# Design review: an antibody Fv against an Enterococcus universal stress protein

The target was a universal stress protein from Enterococcus, or possibly one domain of it.

Target sequence: MKESYKKILVAVDGSTASTDAFNEALNIAERNGAKLFILTVVDYKFSLGDPAFINDALKFHLNNAEIELEQLIANSDISKLDYETKIDSGNPKRKIVDYAVETQVDLIIVGSTGKGAVEQAIVGSTTAYVVNHASCNVMVVKP

The binder was an antibody Fv, with these starting heavy-chain and light-chain variable domains: VH: QVQLVQSGAEVKKPGASVKVSCKAFGYASSVYDVHWVRQAPGQGLEWVGWIKPGTGKTNYAQKFQGRVTMTRDTSISTAYMELSRLRSDDTAVYYCARLSISLNQLNIWGQGTMVTVSS VL: DIQMTQSPSSVSASVGDRVTIACRASESVGSSLNWYQQRPGKAPQLLIYAASSLQSGVPSRFSGSGSGTDFTLTINSLQPEDFATYYCQQSISTRFTFGGGTKLEIK

Predicted complex (target, then binder):
């Protein structure tokens, strides 16, 4: 049983579910005096040409993610927390687990569904993967 | 409008210290790392270091380690760079610049602060 | 730290000319290479990022190419406002380094 959390990862993707997860993560980090790691993963599902080159579509999406993350943070009461942000690209479920290991977080906070969900499912595929493969506690924030 | 505004020119004697300010306008300053870059007269750009304004974490170029201190005051969206034990070869324009999150580029620059070190 | 070497250190050219500036890294930086333009008396401004991508508002006469250790900035059909100093900068390391600069002067 954990006495307190010291390093917390929250994954955000611009959806309402991930915004709810972010707000819950702020509260938990504050109560625990924990460092908060905020991760956005830009998901691309198709090859966008020669894999040896950065393509303009990926760069466009990375820039949009930066703007969205800036707005999320600016609209929050994060000012007194120790936090870091990261924008990555690739498969969200794998990137979340990998970053959790890299940062040695002791809690991962995710929403029950992600961006692009057509209707409320019980648990999205990214969330299910993170729950099953994370080496630390996982909190799933429901609407 | 997005911009960085720096403090005014300084004239210092060798051995003194200087503290340059960099105030952010028009964006959420705590989200973006602030880099400091200097340029001696007629010379190229030289990276000094960075600060993460949200946490205060810093990283300095090796040649400035032990002489430079970077701080911030988040309540006024201002980053600071202090350089101590000044020498004549520290005479330079000192710039602050904002780092983008995803592309590691310095996309917004301050106007620069001239620091002159002379006896 | 990764050393960045620019050549030439200066070039004289006329309006309408094509100019090529080279930048070499001491070890591979992949595509993590930025170009900055600095007009006399002004702060540097981002011109090209990720080796070849133009920053918003940069005219199409500018282009960047290269990967790994060897990079090139090309300016086609020089305009009066292009007379400035150009710097490359690697961003693969948490410790950034700049090239020595290339001053482009009007003939």

The modelled site on the target comprised a helical stretch from Lys59 to Ala74, a loop from Ile78 to Asp82 and a strand from Tyr83 to Ile87. Residues are numbered sequentially along each chain, not by an antibody scheme. All structures and outcomes here were predicted, and none was measured. Each variant was built on and compared with the template, meaning the best design up to that point.

## The heavy-chain loops

Variant 1 carried heavy-chain Ile101→Val in CDR-H3 and was predicted to be deleterious. Valine keeps the branched shape of isoleucine but is one carbon smaller. Neither this variant nor the starting design could be placed reliably on the target, so no contacts explained the difference. The start remained the template.

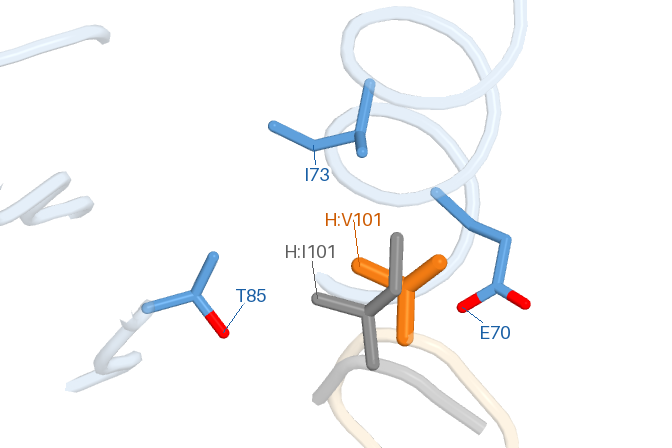
Heavy-chain Ile101→Val, with the old side chain in gray, the new one in orange and target Glu70, Ile73 and Thr85 in blue, the old binder laid onto the new pose. Dashes in these pictures mark polar contacts in a single prediction; only those that persist from model to model count as bonds in the text.

Variant 2 combined heavy-chain Ser30→Ile, Thr55→Asn and Ser102→Ala, and was far more likely to bind, by the model. A well-defined pose now appeared. In CDR-H1, heavy-chain Ile30 grazed target Ile73, Ala74 and Tyr83. In CDR-H2, heavy-chain Asn55 rested against target Ser79 and Tyr83 and hydrogen-bonded to the backbone of Leu81. In CDR-H3, heavy-chain Ala102 sat against target Leu62, Glu66 and Ile87.

An amide plausibly suited the exposed loop backbone, and a methyl group the partly nonpolar surface between helix and strand, but no single change could be credited. This variant became the template.

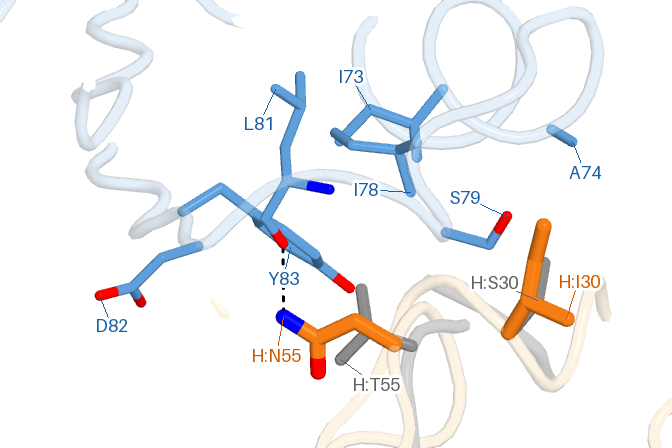
Heavy-chain Thr55→Asn and Ser30→Ile near target Ile73, Ala74, Ser79, Leu81 and Tyr83, with the old binder laid onto the new pose.

Variant 3, heavy-chain Gln105→Ala, was predicted to be beneficial. Neither residue made lasting contact with the target, but three other CDR-H3 residues gained bonds to target Glu66. Heavy-chain Arg98 formed a salt bridge, Ser100 a hydrogen bond and Ala102 a backbone hydrogen bond. The smaller side chain may have let the loop settle around that carboxylate. The change was carried into the template alongside the previous three.

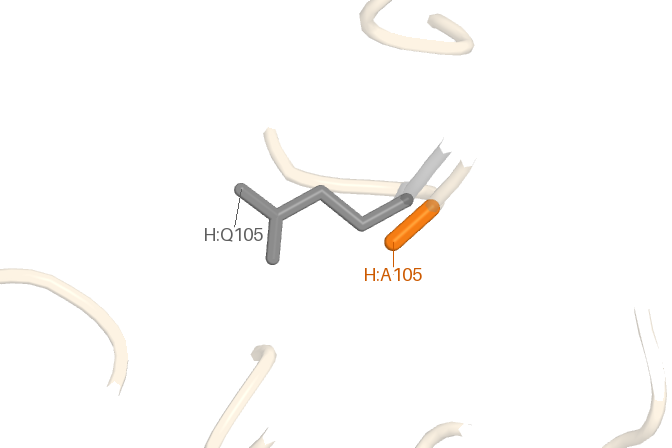
Heavy-chain Gln105→Ala, with no target residue close enough to be drawn.

Variant 4 brought together heavy-chain Ile30→Val, Asn55→Met and Ile101→Gly, and the model rated it far less likely to bind. Heavy-chain Ile101 had lain against target Leu69, Thr85, Lys86 and Ile87, whereas glycine kept only the backbone hydrogen bond to target Glu66. The methionine touched target Leu81 and Asp82 without the asparagine's hydrogen bond, and heavy-chain Arg98 lost its salt bridge. The valine sat more firmly on target Ile73 and Ala74 and made a backbone hydrogen bond to Tyr83, which apparently did not compensate. None of the three was kept.

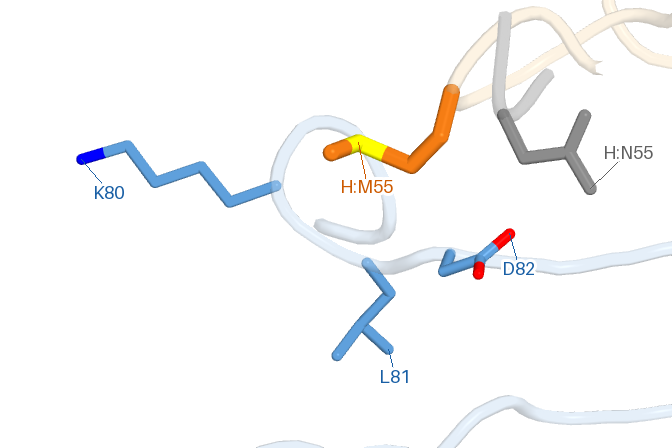
Heavy-chain Asn55→Met beside target Lys80, Leu81 and Asp82, with the old binder laid onto the new pose.

## The acidic helix and the adjoining loop

In variant 5, heavy-chain Tyr32→Phe in CDR-H1 was predicted to be deleterious. The tyrosine had leaned on target Glu66 and Glu70 and hydrogen-bonded to the latter. Phenylalanine touched both and also reached target Leu69 and Thr85, but had no hydroxyl for that bond. Heavy-chain Ala28 lost its backbone hydrogen bond to target Glu70, and CDR-H3 lost contact with target Leu62 and Leu69. A new salt bridge from heavy-chain Arg98 to target Glu70 did not seem to offset these losses, and the tyrosine stayed.

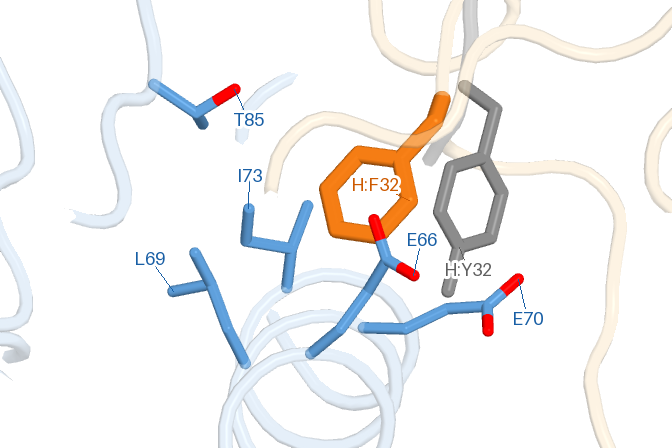
Heavy-chain Tyr32→Phe among target Glu66, Leu69, Glu70, Ile73 and Thr85.

Heavy-chain Asn55→Phe made variant 6 less likely to bind, by the model. The ring lay against target Lys80 and Leu81 instead of Ser79 and Tyr83, and the hydrogen bond to the loop backbone disappeared. Heavy-chain Pro53 replaced Lys52 against target Tyr83, while heavy-chain Arg98 lost its bridge to target Glu66. This single change suggested that a compact polar side chain suited the loop better than a large nonpolar one. The template kept asparagine.

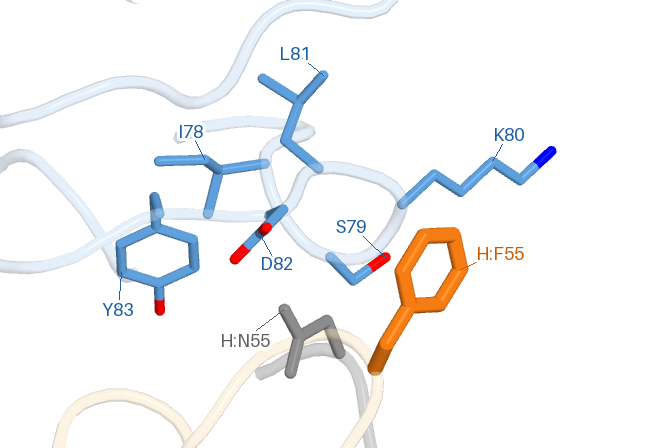
Heavy-chain Asn55→Phe beside the target segment from Ile78 to Tyr83.

## The rim and centre of the interface

Variant 7 joined heavy-chain Tyr27→Pro and Asn55→Thr with light-chain Tyr49→Arg, a set predicted to be strongly deleterious. In the template, heavy-chain Tyr27 had only brushed target Glu70, as light-chain Tyr49, a framework residue, had target Lys59. The variant had no dependable pose. Proline may have distorted CDR-H1, or threonine may have failed to reach the target's loop backbone, but the effects could not be separated. All three changes were dropped.

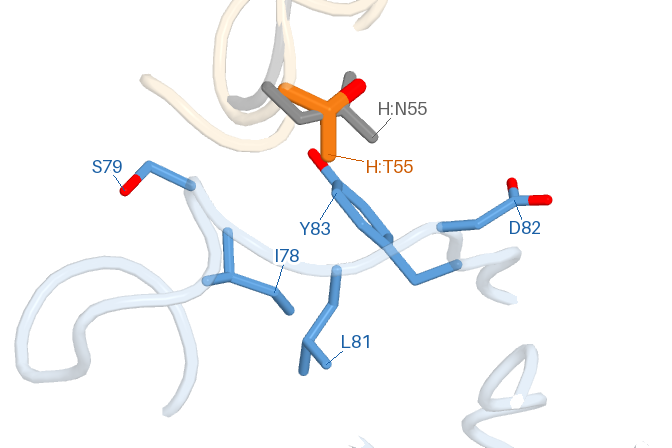
Heavy-chain Asn55→Thr near target Ser79, Leu81 and Tyr83, with the variant laid onto the template's pose.

With heavy-chain Ala28→Trp, Gly54→Gln and Ala102→Leu, variant 8 was far less likely to bind, by the model. Each change enlarged a small residue close to the target. Heavy-chain Ala28 had bonded to target Glu70, heavy-chain Gly54 had skimmed target Ile78, Ser79 and Tyr83, and heavy-chain Ala102 had fitted against target Leu62, Glu66 and Ile87. Crowding was a reasonable explanation, though without a reliable pose it could not be located. The template stood.

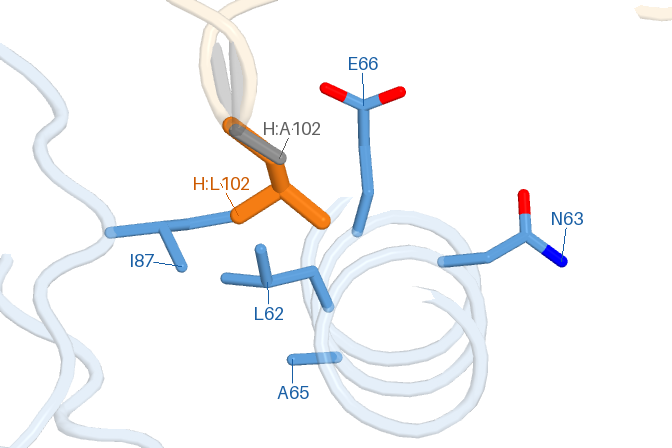
Heavy-chain Ala102→Leu near target Leu62, Glu66 and Ile87, with the variant laid onto the template's pose.

Variant 9, light-chain Ile92→Tyr in CDR-L3, was predicted to be about neutral. Neither side chain engaged the target consistently, so the added ring and hydroxyl probably had nothing to act on. The change was not adopted.

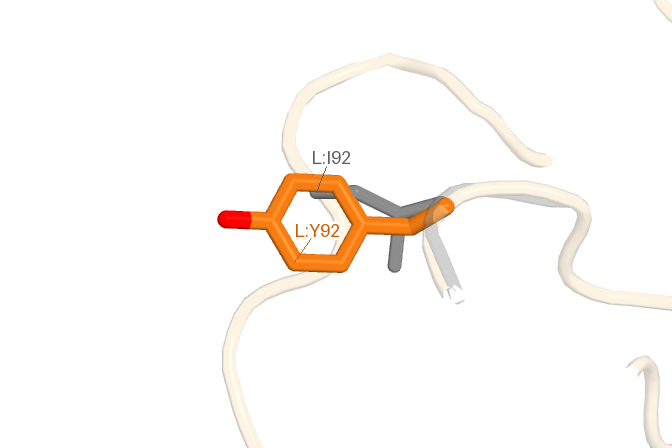
Light-chain Ile92→Tyr, with no target residue near enough to be shown.

## CDR-H1 along the helix

Variant 10 carried heavy-chain Tyr27→Asn, Val31→Tyr and Asn55→Leu, and was predicted to be strongly deleterious. Contact at heavy-chain position 27 stayed marginal. Heavy-chain Val31 had covered target Glu70, Ile73 and Ala74, whereas tyrosine left Glu70 and gained a backbone hydrogen bond to target Tyr83. The leucine touched target Leu81 and Asp82 and bonded to Leu81 only backbone to backbone. Heavy-chain Ala28 lost its bond to target Glu70, and heavy-chain Arg98 switched from target Glu66 to Glu70. The pattern suggested a shifted binder, with no one change clearly responsible, and the set was discarded.

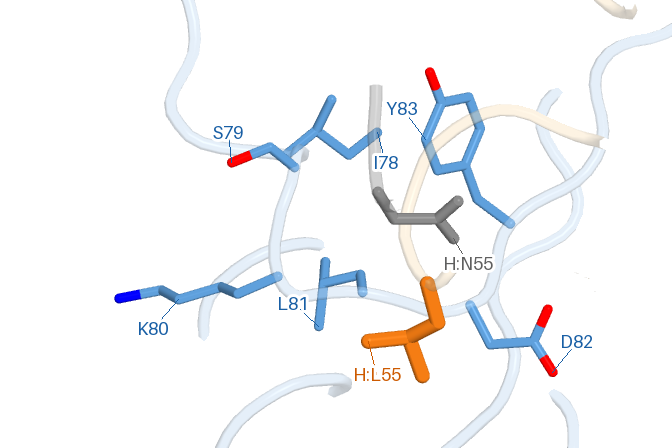
Heavy-chain Asn55→Leu alongside target residues Ile78 to Tyr83.

By the model, heavy-chain Tyr32→Arg left variant 11 far less likely to bind. Arginine looked a natural match for the acidic helix, and it did form salt bridges with target Glu66 and Glu70. However, heavy-chain Ala28 lost both its packing and its hydrogen bond with target Glu70, and heavy-chain Val31 came away from target Ile73. The rigid tyrosine ring may have seated CDR-H1 in a way that a flexible charged chain could not. Tyrosine was retained.

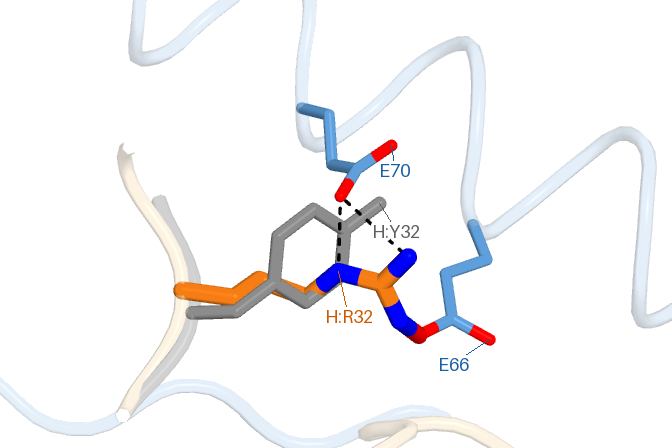
Heavy-chain Tyr32→Arg with target Glu66 and Glu70.

## Between helix and strand

Variant 12 introduced heavy-chain Ile101→Leu, which was predicted to be deleterious. Leucine kept the backbone hydrogen bond to target Glu66 and touched Glu66, Leu69 and Ile87, but gave up Thr85 and Lys86 on the strand. Heavy-chain Ala102 also left target Ile87, and heavy-chain Arg98 lost its salt bridge. Because the two isomers differ in branching rather than size, shape seemed to matter here. Isoleucine stayed in the template.

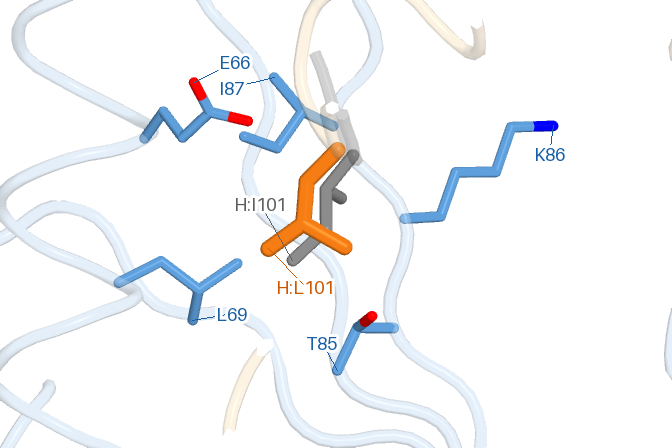
Heavy-chain Ile101→Leu among target Glu66, Leu69, Thr85, Lys86 and Ile87.

Heavy-chain Ala28→Lys, Tyr32→Leu and Ile101→Leu together made variant 13 less likely to bind, by the model. Despite its charge, the lysine lost the alanine's hold on target Glu70. Heavy-chain Leu32 touched target Glu66 and Glu70 without a hydrogen bond. Heavy-chain Leu101 kept its backbone bond but packed against target Ile87 alone. Heavy-chain Arg98 gained a bridge to target Glu70, apparently too little in return, and none of the changes was kept.

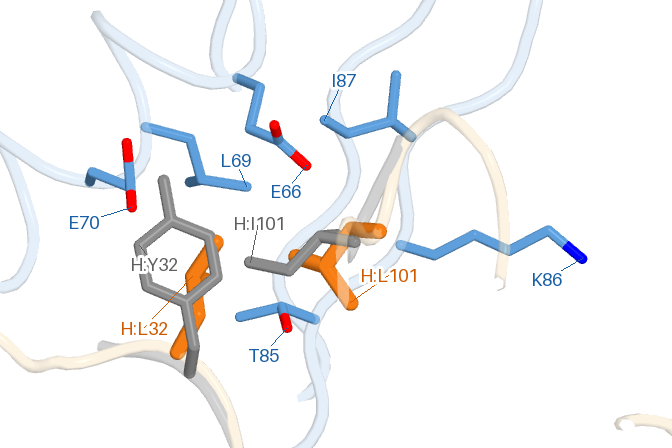
Heavy-chain Ile101→Leu and Tyr32→Leu with target Glu66, Leu69, Glu70 and Thr85 to Ile87.

## Polar contacts of CDR-H1 and CDR-H2

Variant 14, with heavy-chain Tyr27→Ile, Ala28→Asp and Tyr32→Phe, was predicted to be deleterious. Neither the isoleucine nor the aspartate held a target contact, and the phenylalanine only grazed target Glu70, so both CDR-H1 hydrogen bonds to that residue were gone. Heavy-chain Arg98 again bridged to it, while heavy-chain Ile101 lost target Leu69. The acidic helix may have repelled the aspartate, although phenylalanine alone had already been unfavorable. The template was unchanged.

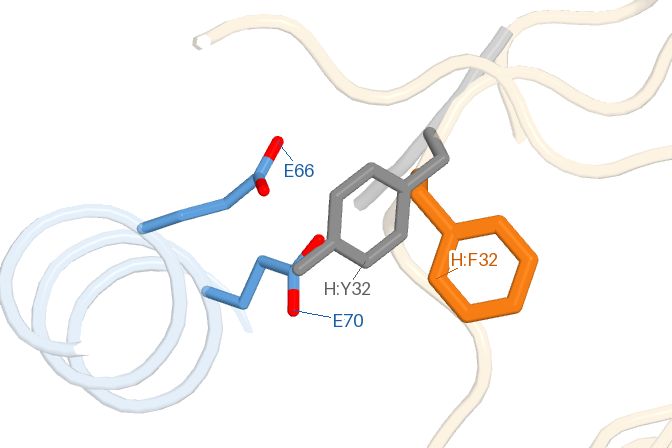
Heavy-chain Tyr32→Phe beside target Glu66 and Glu70.

Variant 15 combined heavy-chain Ile30→Pro, Tyr32→Asn and Asn55→Asp, and the model found it far less likely to bind. No trustworthy pose emerged, so any explanation rested on the old contacts. Proline could have strained CDR-H1, and asparagine may have been too short to reach target Glu70. Aspartate lacks the amide donor that probably bonded to the backbone of target Leu81. These changes were not kept.

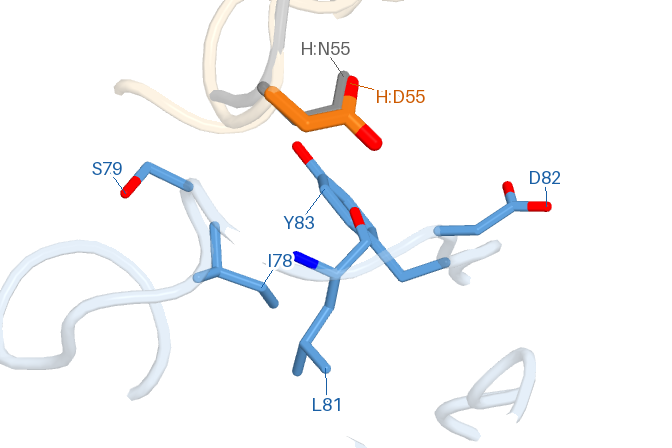
Heavy-chain Asn55→Asp near target Ser79, Leu81, Asp82 and Tyr83, with the variant laid onto the template's pose.

## The whole interface

The best design was variant 3, which carried heavy-chain Ser30→Ile, Thr55→Asn, Ser102→Ala and Gln105→Ala. It had a confidently predicted interface and was far more likely to bind than the start, by the model.

Its sequence: VH: QVQLVQSGAEVKKPGASVKVSCKAFGYASIVYDVHWVRQAPGQGLEWVGWIKPGNGKTNYAQKFQGRVTMTRDTSISTAYMELSRLRSDDTAVYYCARLSIALNALNIWGQGTMVTVSS VL: DIQMTQSPSSVSASVGDRVTIACRASESVGSSLNWYQQRPGKAPQLLIYAASSLQSGVPSRFSGSGSGTDFTLTINSLQPEDFATYYCQQSISTRFTFGGGTKLEIK

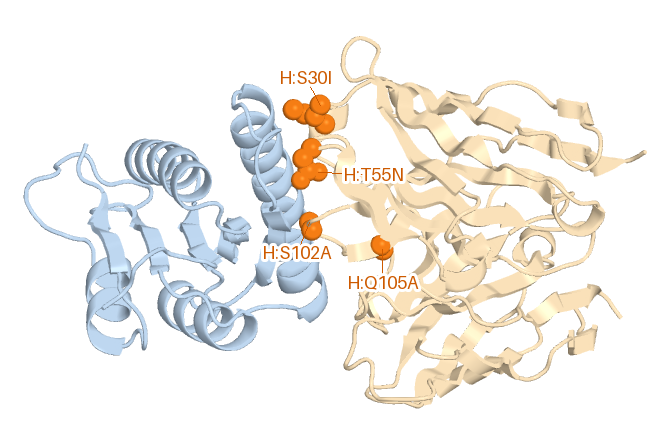
The whole final complex, with the target in pale blue, the binder in pale orange and the side chains that differ from the start as orange spheres.

The predictions favored an interface carried by the heavy chain, with light-chain Leu54 adding a backbone hydrogen bond to target Lys59. At its centre, heavy-chain Arg98, Ser100 and the backbones of Ile101 and Ala102 surrounded target Glu66. Heavy-chain position 101 spanned helix and strand and preferred isoleucine to valine or leucine. Alanine was favored over glutamine at heavy-chain position 105. It also appeared to suit position 102, although that site, like Ile30, was never changed alone.

Along the helix, the model preferred heavy-chain Tyr32, with both ring and hydroxyl against target Glu70, accompanied by the small heavy-chain Ala28 and Val31. At the loop, it preferred the compact amide of heavy-chain Asn55, while nearby heavy-chain Lys52 paired with target Glu84. The predictions argued against enlarging the small contact residues together, replacing these hydrogen-bonding side chains with nonpolar ones, or trading the fit of CDR-H1 for extra salt bridges to the helix.